Biochemist: What surface does this nanobody cover on its target, a PDZ domain-containing protein from an unclassified Bradyrhizobium?

The target sequence: MPTPGIAIVAASEAVAARLGTEGLIVVRTAPGSPAERAGIRGVDLSSGTLGDVITAADGKLVRRLSDLTDRIEQIGIGKPVRLSLRCEGGARDADVDIGRAH

The starting nanobody: QVQLQESGGGLVQPGGSLRLSCAASGLTSSKNFMGWFRQAPGKEREFVAMILPELGLTDYADSVKGRFTISRDNGKNTVYLQMDSLKPEDTAVYYCAARNAVKPTSGGSPRKFSWGQGTQVTVSS

Structural biologist: It covers a largely nonpolar patch formed by the target's helical V15 and L19, strand residue V27 and the stretch from V43 to L50, with E88 on a nearby loop. Numbering is sequential along each chain, with no antibody scheme. All structures and effects here come from computation rather than experiment.

Biochemist: In the first trial, is the nanobody replacement L55I likely to make it stickier?

Structural biologist: No, predicted affinity is about unchanged. Leucine in this CDR2 position rests against target V15 and L19, while isoleucine keeps only V15. A similar nonpolar shape seems tolerated, but the parent sequence, our best so far, stays.

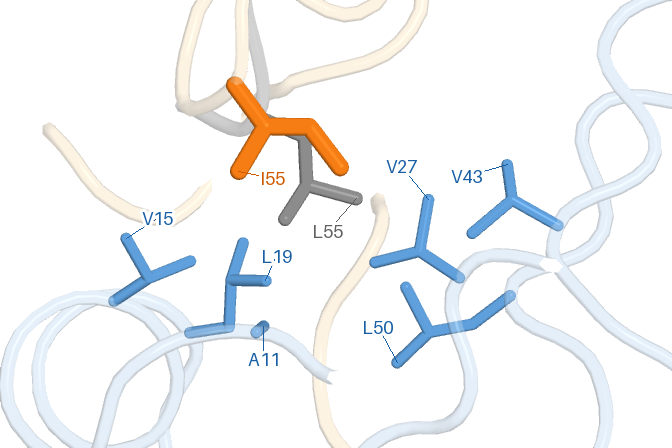
L55I near target V15 and L19, with the old side chain gray, the new one orange and target residues blue. Each close-up shows one of several predicted models, with close polar atoms joined by dashes; some don't hold up in repeat predictions, and the text doesn't count them.

Biochemist: How does P104S change affinity?

Structural biologist: It is predicted to raise it, and becomes the parent sequence. The CDR3 proline lies against target T21, L50, V53 and C87, whereas serine makes no lasting contact. The contacts don't explain the gain; perhaps removing the rigid ring lets the loop settle differently.

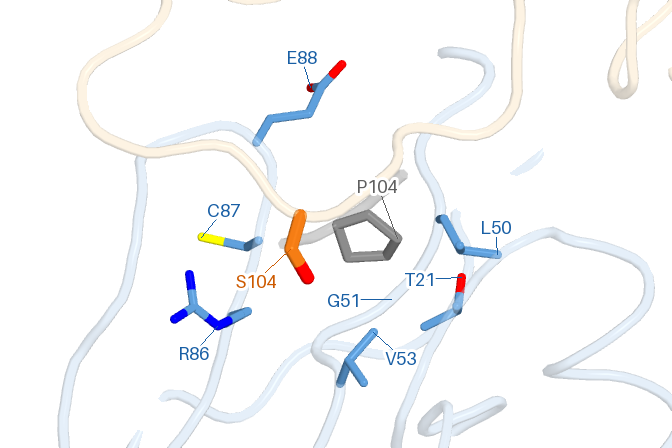
P104S with target T21, L50, V53 and C87.

Biochemist: Does F33T gain or lose affinity against that parent?

Structural biologist: It loses predicted affinity. The CDR1 phenylalanine spans target V43, L45, G48 and T49. Threonine reaches only G48, hydrogen-bonding to its backbone, while binder R99 loses its own bond there. New contacts elsewhere, including binder L52 with target L45, apparently cannot make up for the ring.

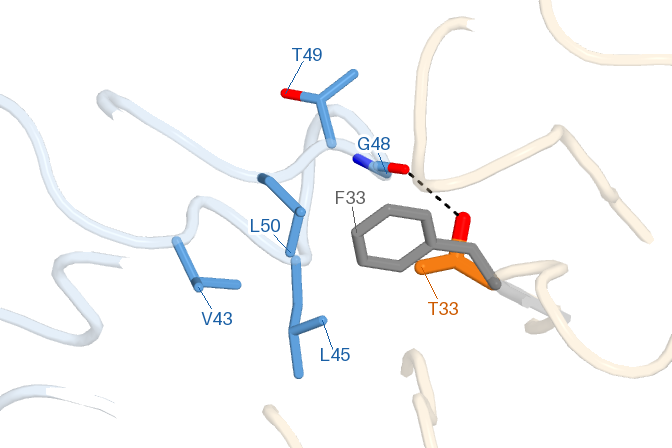
F33T with target V43, L45, G48 and T49.

Biochemist: Is E54A with V102A likely to be stickier?

Structural biologist: No, it is predicted to be far less sticky. In the parent, CDR2's E54 leans on target L19, and CDR3's V102 grazes target L50 and E88. The variant has no reliable modelled placement, so I cannot blame either truncation individually.

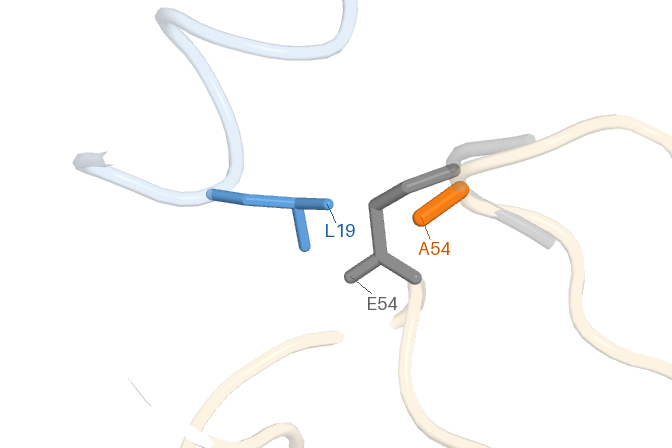
E54A beside target L19.

Biochemist: What do M50W and F113L do to affinity?

Structural biologist: They lower it sharply in the prediction, leaving no convincing complex. Binder M50 in CDR2 normally meets target L45, and F113 in CDR3 covers target S47 and G48. Tryptophan might crowd the first site, or leucine underfill the second.

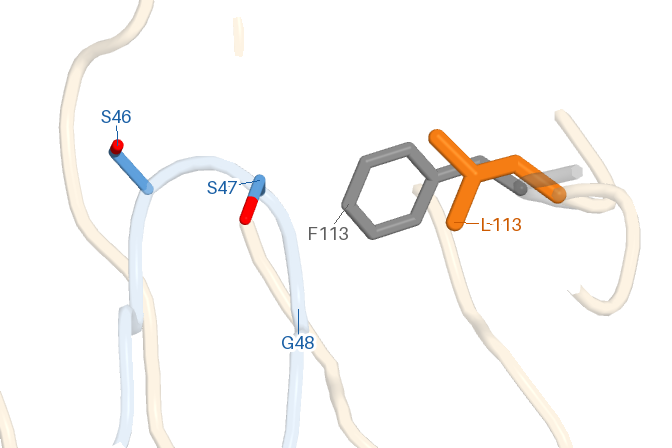
F113L, overlaid on the parent's pose, with target S46, S47 and G48.

Biochemist: Do E54A, R99K and T105S together gain or lose?

Structural biologist: Neither, by prediction, so the parent stays. Alanine still touches target L19, suggesting binder position 54 can do without its charge. In CDR3, lysine keeps arginine's hydrogen bonds to the backbone of target S47 and G48, but loses the T49 bond and E88 salt bridge. Serine gives up threonine's faint contact with target C87 through G90.

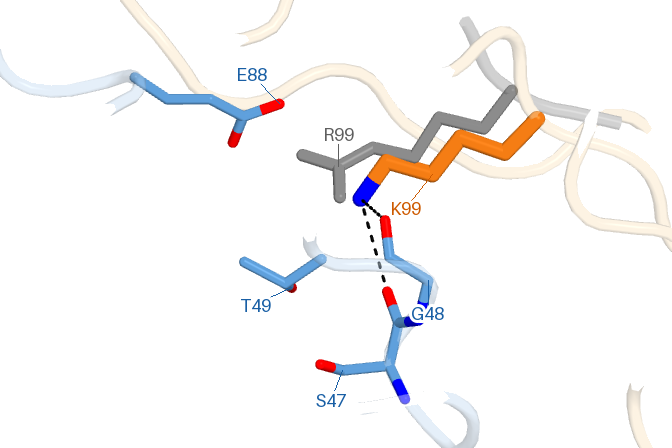
R99K with target S47, G48, T49 and E88.

Biochemist: Would E54M with A101M be stickier?

Structural biologist: No, much weaker binding is expected, and the docking becomes uncertain. Binder E54 touches target L19, while CDR3's A101 skims target L19 and L50. Two methionines may be too much around the same leucine, though their effects aren't separated.

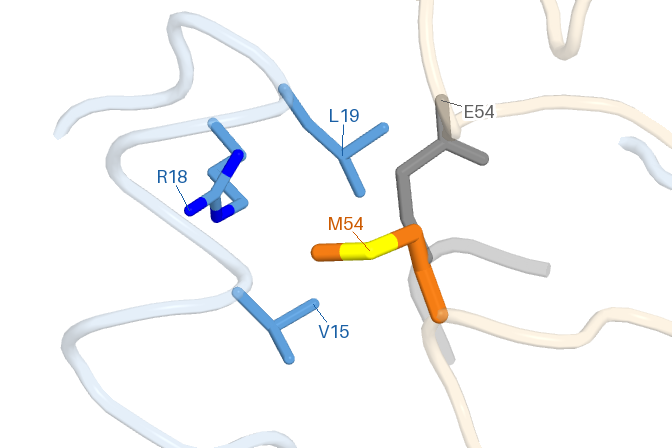
E54M with target V15, R18 and L19.

Biochemist: How does affinity respond to E54A, R99K and G108T?

Structural biologist: It falls steeply in the prediction, with no trustworthy pose. The first two were tolerated alongside T105S, so the difference lies in omitting that or in replacing CDR3's G108, which brushes target E88 and G89. Threonine restricts a backbone more than glycine, which may matter in this combination.

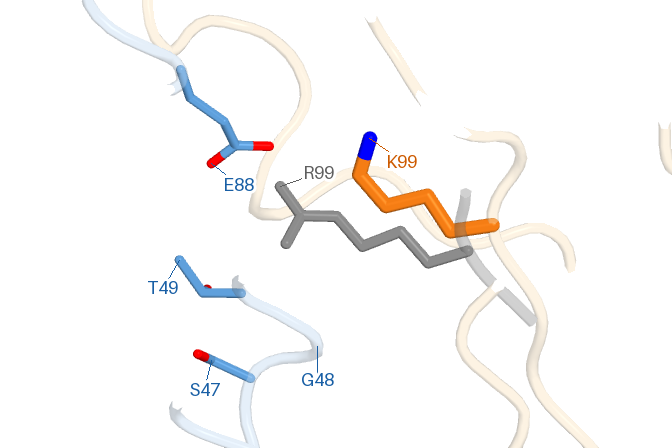
R99K, overlaid on the parent's pose, with target S47, G48, T49 and E88.

Biochemist: Is D59F with G107T a gain or a loss?

Structural biologist: A large predicted loss, without a dependable complex. CDR2's D59 borders target L45, and CDR3's G107 has no regular partner. Phenylalanine might seem suited to a leucine neighbor, but its bulk, or a stiffer CDR3, could spoil the fit.

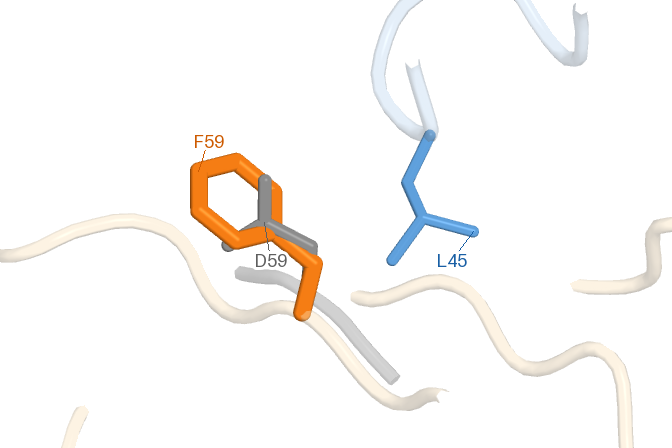
D59F beside target L45.

Biochemist: Are F33Y and G108K likely to make it stickier?

Structural biologist: No, far less sticky in the model, which cannot settle on a pose. Tyrosine adds a hydroxyl to the ring facing target V43 and L45, and lysine adds a long charged chain near target E88. Either could be responsible.

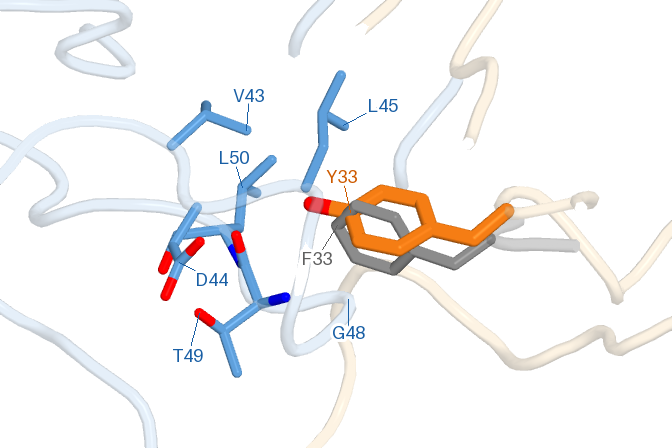
F33Y with target V43, L45, G48 and T49.

Biochemist: How does L57Y alone change affinity?

Structural biologist: It is predicted to lower it greatly. This CDR2 leucine nestles among target V27, V43 and L45. With tyrosine no credible arrangement emerges, suggesting that this greasy spot cannot take a large ring with a polar tip.

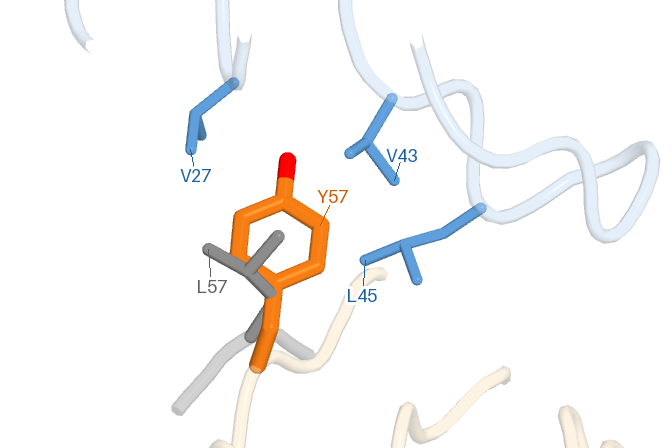
L57Y, overlaid on the parent's pose, with target V27, V43 and L45.

Biochemist: Does L55R gain or lose?

Structural biologist: It loses heavily in the prediction, and its position on the target becomes unclear. Arginine brings a long, charged chain to where leucine meets target V15 and L19. Since isoleucine was tolerated, the site seems to favor compact hydrocarbon.

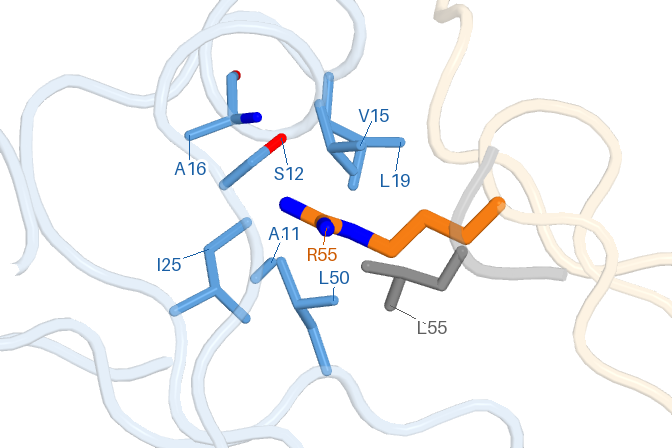
L55R, overlaid on the parent's pose, with target A11, V15 and L19.

Biochemist: Is F33L with G108S likely to be stickier?

Structural biologist: No, predicted binding is weaker. Leucine keeps target G48 but lets go of V43, L45 and T49, and serine loses glycine's light touch on target E88 and G89. The shrunken coverage echoes F33T, although serine may contribute too.

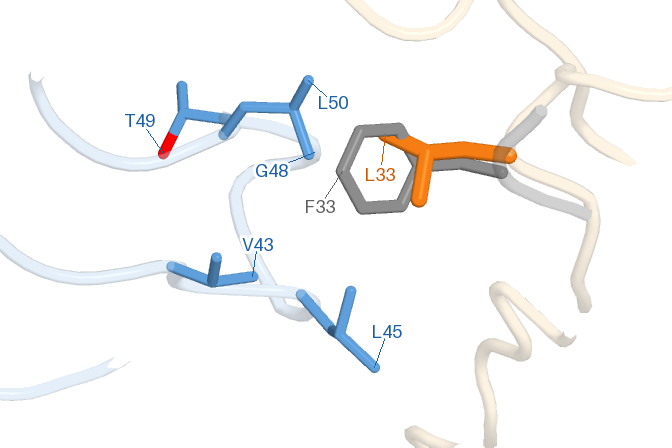
F33L with target V43, L45, G48 and T49.

Biochemist: What does R111G do to affinity?

Structural biologist: Computed affinity drops. Both residues at this CDR3 position only graze target E88, so contacts explain little. Losing positive charge near that glutamate, or loosening the loop, are possible reasons.

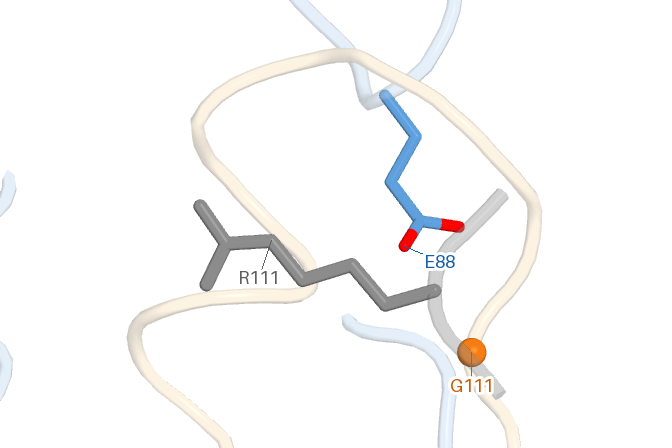
R111G near target E88.

Biochemist: Do K103V, G107N and G108T gain or lose together?

Structural biologist: They gain predicted affinity, and all three enter the parent sequence. In CDR3, lysine only skirts target L19 and G20, whereas valine sits against target L50, a plausible nonpolar match. Asparagine lightly reaches target R86 and G90, and threonine has no persistent partner. None earns sole credit, but both glycines are evidently replaceable in this setting.

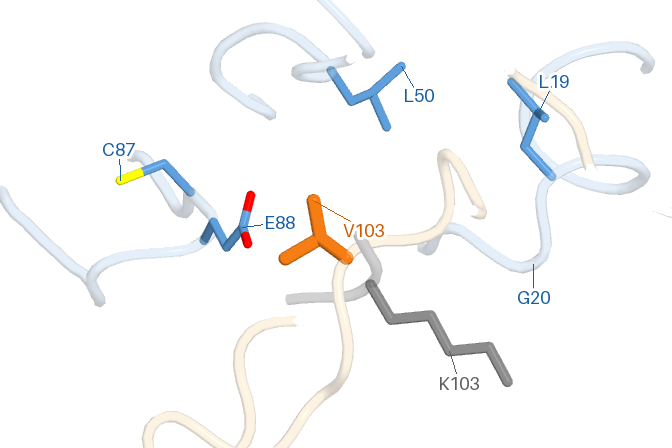
K103V with target L19, G20 and L50.

Biochemist: Would N32M, L57I and F113Y make that parent stickier?

Structural biologist: No, it is expected to be far less sticky, with no well-defined complex. CDR1's N32 rests on target L19, binder L57 on target V43 and L45, and binder F113 on target S47 and G48. Two replacements look conservative, but disturbing three contact sites at once may be too much.

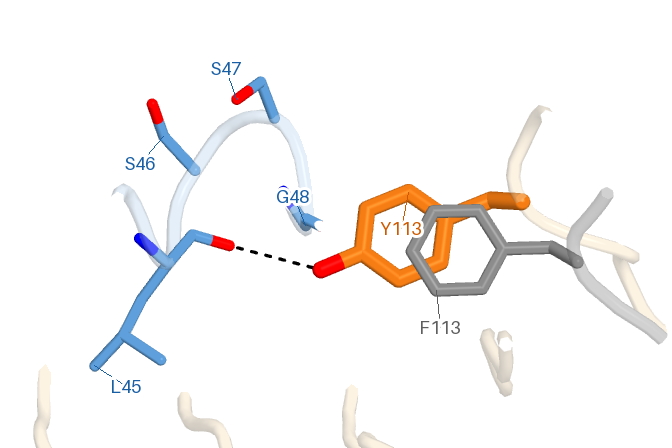
F113Y with target S46, S47 and G48.

Biochemist: How do L55I, L57D and D59H change affinity?

Structural biologist: They lower it drastically in the prediction, and no reliable pose remains. Binder L55 now meets target A11, V15 and V27, L57 meets V43 and L45, and D59 borders L45. L55I was tolerated earlier, so I suspect aspartate's charge on the nonpolar patch, without excluding the histidine.

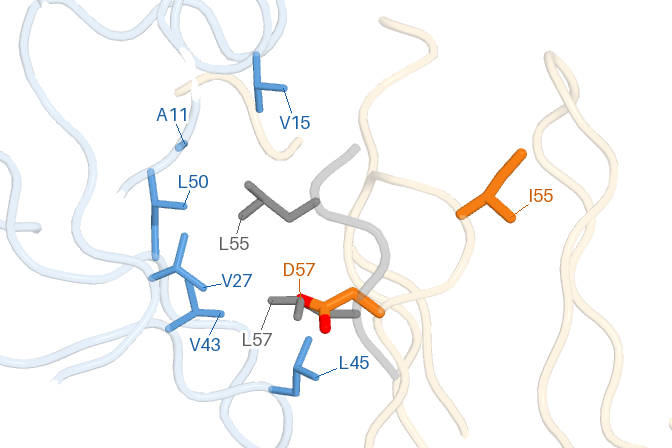
L55I and L57D, overlaid on the parent's pose, with target V15, V27, V43 and L45.

Biochemist: Is V102A with T105S a gain or a loss?

Structural biologist: A predicted gain, and both are kept. Valine hardly reaches target T21, while alanine fits against target G20. Serine loses threonine's backbone hydrogen bond with target R86, but binder V103 gains one with target T21. Smaller side chains may let CDR3 reseat. V102A fared badly with E54A in an earlier parent, so context seems to matter.

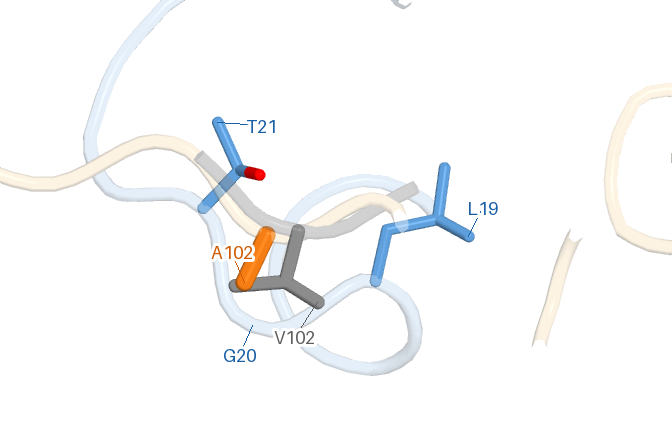
V102A with target L19, G20 and T21.

Biochemist: Which design comes out best overall?

Structural biologist: That one, with a confidently modelled interface and far better predicted binding than the start. It carries V102A, K103V, P104S, T105S, G107N and G108T, all in CDR3.

Its sequence: QVQLQESGGGLVQPGGSLRLSCAASGLTSSKNFMGWFRQAPGKEREFVAMILPELGLTDYADSVKGRFTISRDNGKNTVYLQMDSLKPEDTAVYYCAARNAAVSSSNTSPRKFSWGQGTQVTVSS

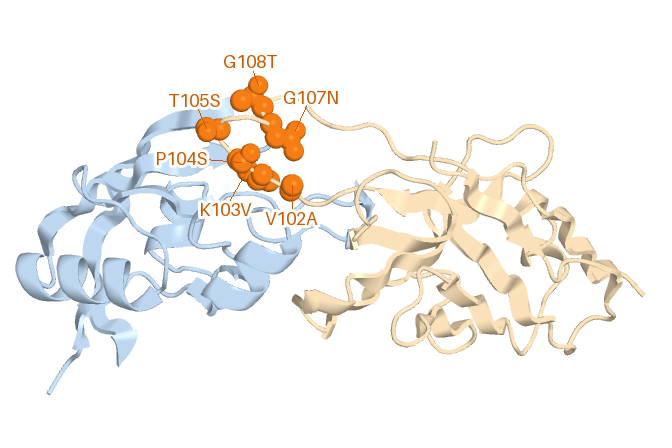
The final complex, with the target pale blue, the binder pale orange and side chains that differ from the start as orange spheres.

Biochemist: So what does this target want from a binder?

Structural biologist: The predictions favor keeping a nonpolar core: phenylalanine at binder 33 across target V43, L45, G48 and T49, and compact aliphatic residues at 55 and 57 against target V15, V27, V43 and L45. Binder M50 and F113 flank that core, though neither is tested alone. Binder R99 and R111 form salt bridges with target E88 in the final model, and lysine can be tolerated at 99.

The favored CDR3 has small residues at 102, 104 and 105, and valine at 103 against target L50, V53, R86 and C87. The predictions argue against shrinking binder F33, stripping R111 to glycine, or putting charge or a bulky ring where the CDR2 leucines sit.